User: How can a small protein grip a site that combines an exposed β-strand edge, an apolar helix face and scattered charges? The target is a bacterial adenosine kinase, and the binder has 66 residues.

Target: KASKYLYIEGYLITSPNAKEAMMAAKKIAEENEVKVAITFSDPAMVKYFGEGFKEVIGSGVDMLFANEEEAMLYTGKDNVADAAEDLKKIAKHFVITQGKNGALIYDGDTFIDIAPYPTVAVDSNGAGDMFAGAFMYGITNGHSYASSGKLASMASSKVVSQFGPRLTWEEAKAVLERLQP

Starting binder: DDDDAILRFIQRLLDELRKLSEESDVKFNPTATYDPDDGVARIRLEDIDDDDDDDDVAYLTLRFFN

Model: A strand edge offers backbone hydrogen bonds, apolar surfaces need complementary shapes, and polar groups need partners or water. Here the binder's third strand pairs with the target's edge, while its helix lies against a target helix. All structures and binding effects are computed estimates that experiments would have to confirm.

User: The first round is L60Y+F65T. Binder L60 touches target I8, A21 and M22; F65 pairs with the target strand and meets Y7, M136, Y137 and T140. Better binder, worse or equivalent?

Model: Much worse, as predicted, with no reliable bound arrangement. Threonine's smaller surface or tyrosine's polar bulk could be responsible.

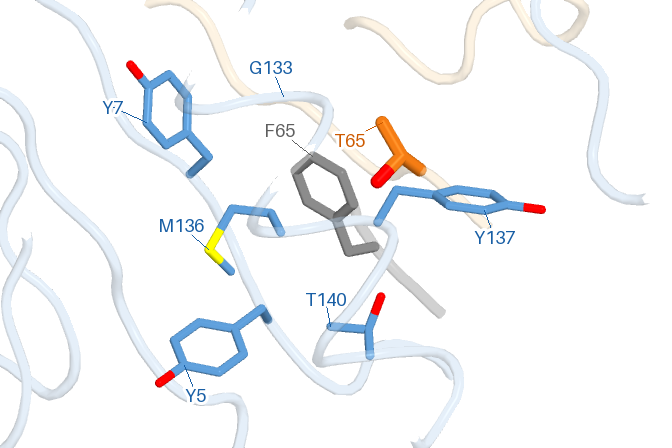
F65T, overlaid on the earlier pose near target Y7, M136 and Y137, with the old side chain gray, the new orange and target residues blue. Each close-up shows one of several predicted models, with close polar atoms joined by dashes; the description keeps to bonds found in a majority of the models.

User: Binder L13 rests against target A24, A25 and I28, while A58 grazes T14, S15 and A18. Would L13Q+A58G outcompete the working design?

Model: No, it is predicted to lose badly. Q13 hydrogen-bonds to the target backbone at A21 and A25 but leaves A24, and binder L45 loses target A18. Burying an amide may be costly, and glycine may loosen the loop.

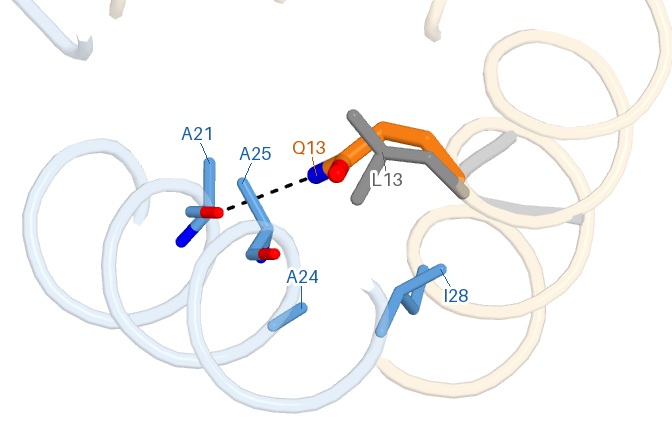
L13Q beside target A21, A24, A25 and I28.

User: Verdict on L60Y+F65Y, replacing that same leucine and phenylalanine?

Model: Strongly detrimental in the prediction. Y65 keeps the old contacts and adds target Y5. Y60 reaches target L12 and hydrogen-bonds to the A21 backbone, but abandons I8 and M22. That lost packing makes Y60 a suspect, though neither change is isolated.

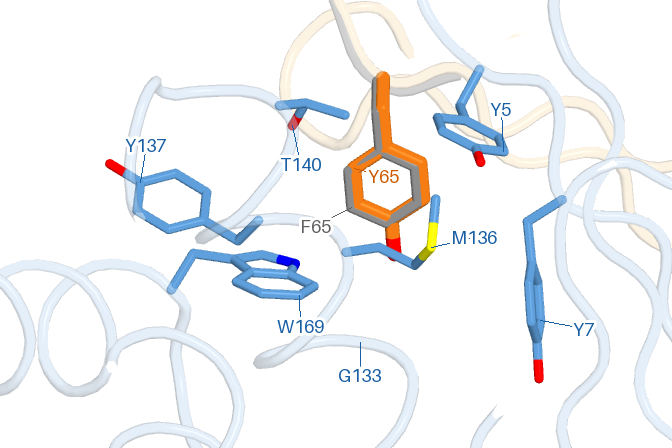
F65Y among target Y5, Y7, M136 and Y137.

User: Binder D2 touches target A2, and L62 nestles against target L6 and I8. Is D2H+L62F expected to increase affinity?

Model: No, a large decrease is expected, and no dependable pose emerges. The ring may be too bulky beside the paired strands, although D2H could contribute.

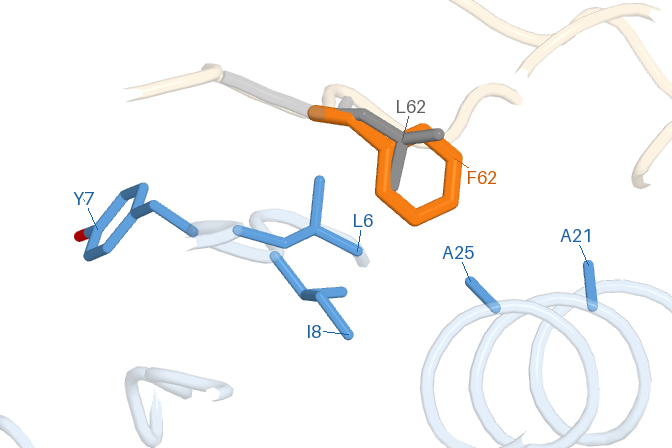
L62F near target L6, I8, A21 and A25.

User: Binder F9 covers target L6, A25, I28 and A29, and L60 still meets I8, A21 and M22. Is F9Y+L60I a gain in affinity?

Model: No, predicted affinity is about unchanged. Y9 keeps most contacts and hydrogen-bonds to the target's A25 backbone; I60 trades target I8 for G10 and A18. Both probably preserve enough apolar packing. The starting binder remains the working design.

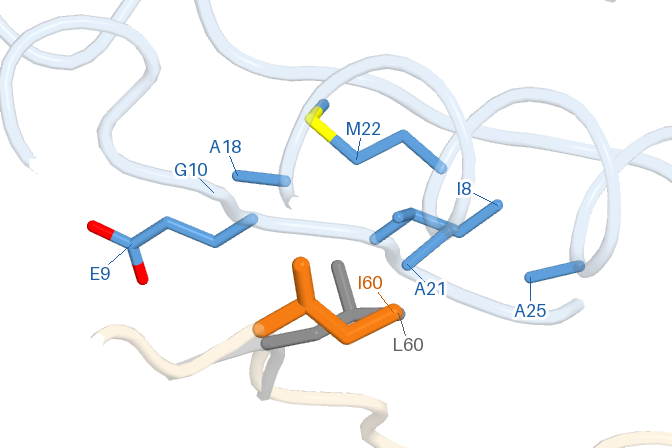
L60I near target I8, G10, A18, A21 and M22.

User: Binder E16 only brushes target I28, and Y59 skims E9, G10 and Y11. Is binding worse or better with E16R+Y59E?

Model: Better, by prediction, so this becomes the working design. R16 lies along target A24 and I28 and forms a salt bridge with E31, despite nearby K27. Binder R12 switches from E31 to N32, and R63 gains a salt bridge with target E9 and contact with P165. E59 hardly touches the target. Improved charge pairing is plausible, but the credit belongs to the pair.

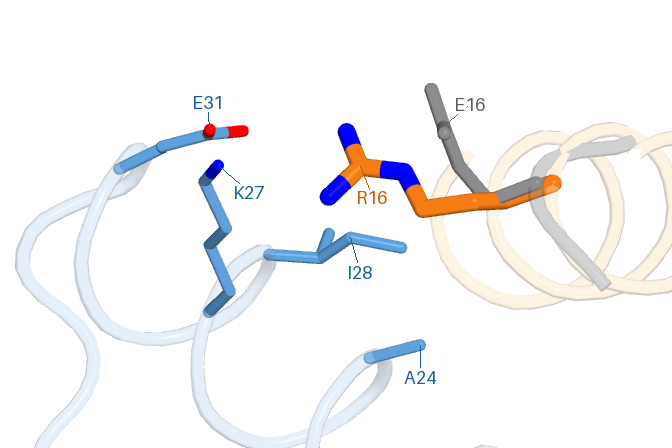
E16R beside target A24, K27, I28 and E31.

User: Binder L60 now contacts target I8, L12, A21 and M22. How does L60F compare?

Model: It is predicted to be equivalent. F60 keeps I8, A21 and M22, exchanging L12 for Y11. A ring apparently fits, hinting that tyrosine's hydroxyl was a problem earlier, though those variants carried other changes.

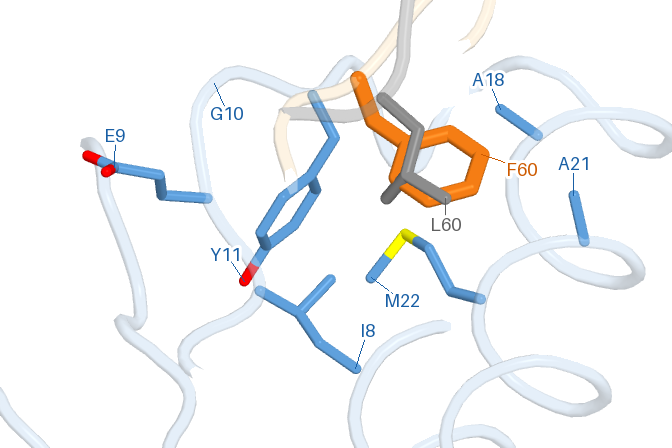
L60F among target I8, Y11, A21 and M22.

User: Binder L20 has only glancing contact with target E20, and F65 sits against Y7, M136, Y137 and T140. Would L20E+F65Y beat the working design?

Model: No, it would plausibly lose. The new glutamate lies near the target's E20, while Y65 keeps the same partners. Charge repulsion is a likely reason, but a cost from the hydroxyl cannot be excluded.

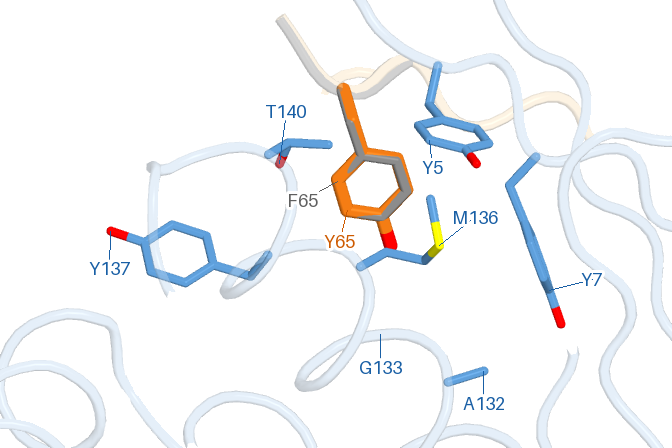
F65Y beside target Y7, M136, Y137 and T140.

User: Binder L45, on the second strand, touches target N17 and A18. Your verdict on L45V?

Model: Detrimental, in the model. Valine reaches the same residues, so the contacts offer little explanation. The shorter side chain may fill the space less snugly.

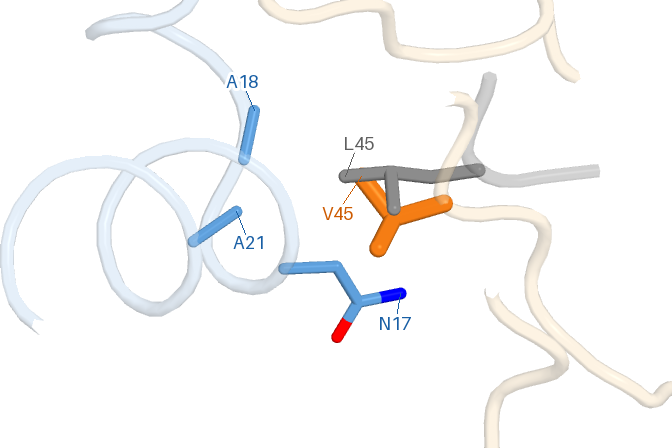
L45V near target N17, A18 and A21.

User: Binder V40, on that same strand, makes no consistent target contact. Should V40T raise affinity?

Model: No real change is expected. Threonine also stays off the target, probably explaining the tolerance. Binder R63 loses its salt bridge with target E9 while R12 regains one with E31, so these pairings seem to shift easily.

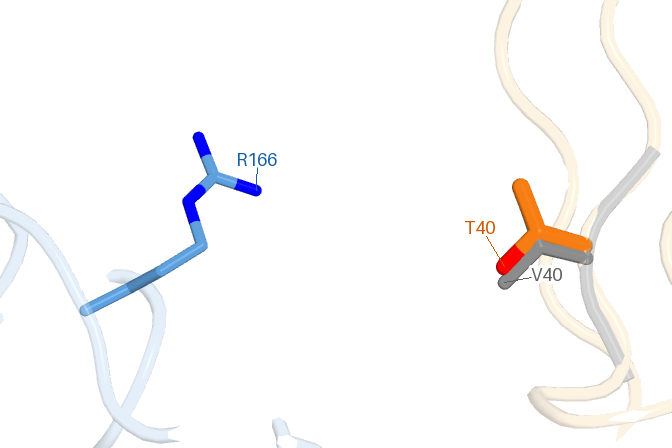
V40T with target R166.

User: Binder R63 pairs with target Y7 through its backbone and reaches E9 and P165; F64 contacts target S3 and L6. Does R63G+F64Y gain affinity?

Model: No, predicted affinity falls sharply, and the binder finds no convincing pose. Glycine removes side-chain contacts and may destabilize the strand, while tyrosine adds a hydroxyl beside an apolar patch.

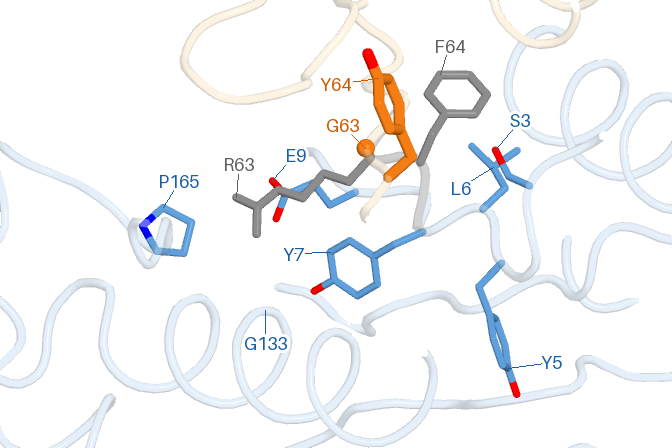
R63G+F64Y, overlaid on the earlier pose near target S3, L6, Y7 and E9.

User: With F64Y alone, replacing that ring against target S3 and L6, is binding worse or better?

Model: Far worse, the prediction says. Y64 leaves both for target V34, and binder F65 loses its backbone bond to target K4. The hydroxyl seems to displace the ring and disturb strand pairing. This change could account for the previous loss, leaving R63G's effect unknown.

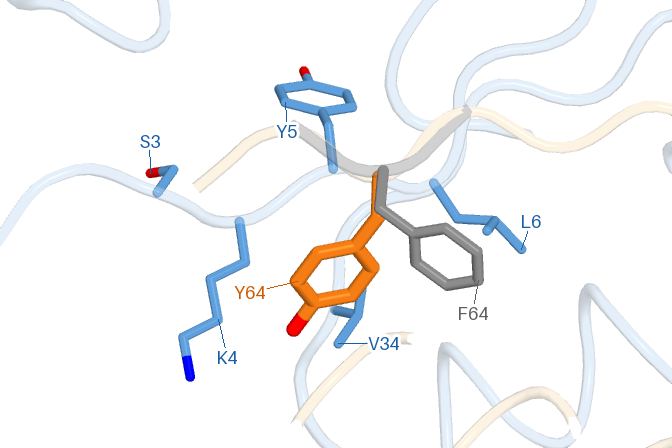
F64Y near target S3, K4, L6 and V34.

User: The binder's terminal N66 hydrogen-bonds to target S3. How do you evaluate N66A?

Model: As a worse binder, computationally. Alanine makes only faint contact with target S3, K4 and T140. The missing hydrogen bond probably helped secure the strand's end.

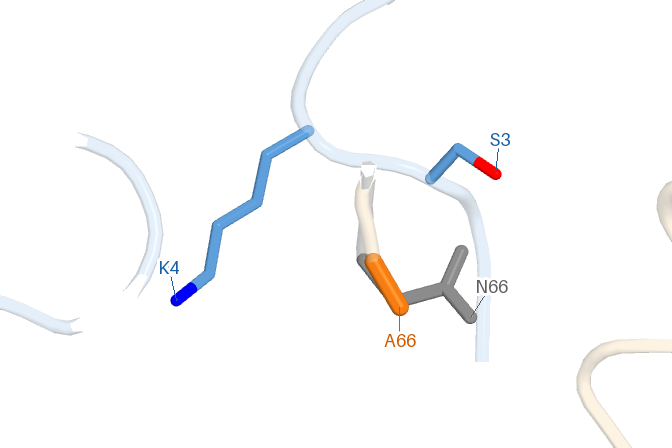
N66A beside target S3 and K4.

User: Binder A58, in the loop before the third strand, lightly touches target S15 and A18. Would A58D outcompete the working design?

Model: Yes, plausibly it would, and it is carried forward. D58 hydrogen-bonds to target S15, likely turning a loose contact into a specific one. It also sits near the start of a target helix, where negative charge is often favorable.

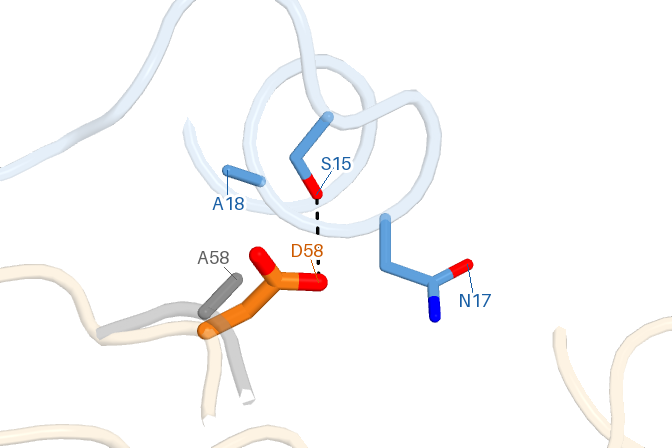
A58D near target S15, N17 and A18.

User: Binder L13 still meets target A24, A25 and I28, and D38 forms a salt bridge with target R166. Verdict on L13F+D38Y?

Model: Heavily detrimental, as modelled. F13 adds target A21, but binder F9 loses A25 and R12 loses I28. Y38 gives up the salt bridge to touch target W169 and E170. Crowding between the helices, the lost charge pair, or both may explain it.

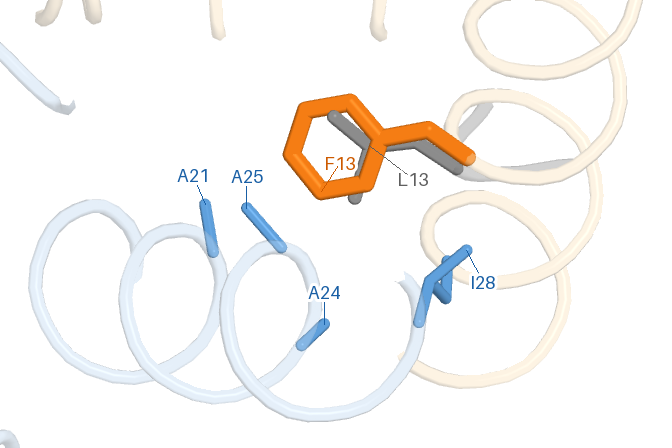
L13F against target A21, A24, A25 and I28.

User: Which design comes out best, and what does this target want?

Model: The best carries E16R+A58D+Y59E and is predicted to bind better than the start.

Final binder: DDDDAILRFIQRLLDRLRKLSEESDVKFNPTATYDPDDGVARIRLEDIDDDDDDDDVDELTLRFFN

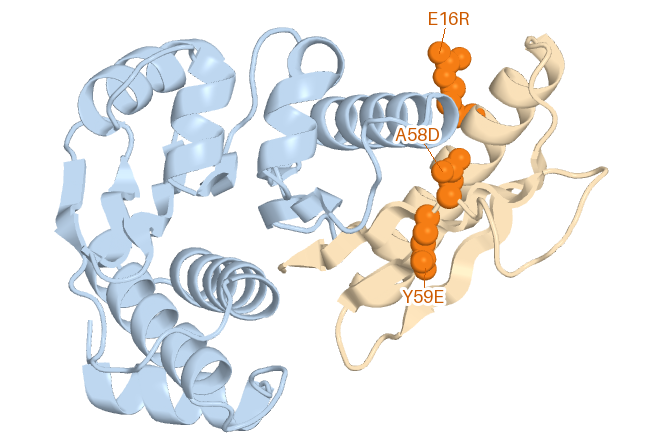
The final complex, with the target pale blue, the binder pale orange and the changed side chains as orange spheres.

The predictions favor a binder strand whose residues 61, 63 and 65 pair with the target backbone between K4 and E9, backed by apolar side chains: leucine or phenylalanine at 60, leucine at 62, and phenylalanine at 64 and 65. Binder F9 and L13 cover the target helix around A25 and I28, and leucine suits position 45 better than valine.

At the rim, they favor hydrogen bonds from binder D58 to target S15 and from N66 to S3. R16 and E59 help as a pair, although R16's salt bridge is absent from the final model. Binder D38 retains its pairing with target R166.

The clearest things to avoid are tyrosine at 64 and alanine at 66. Paired changes also cast suspicion on tyrosine at 60, replacing F65, extra bulk at 13 or 62, glutamine at 13, and an acid facing target E20.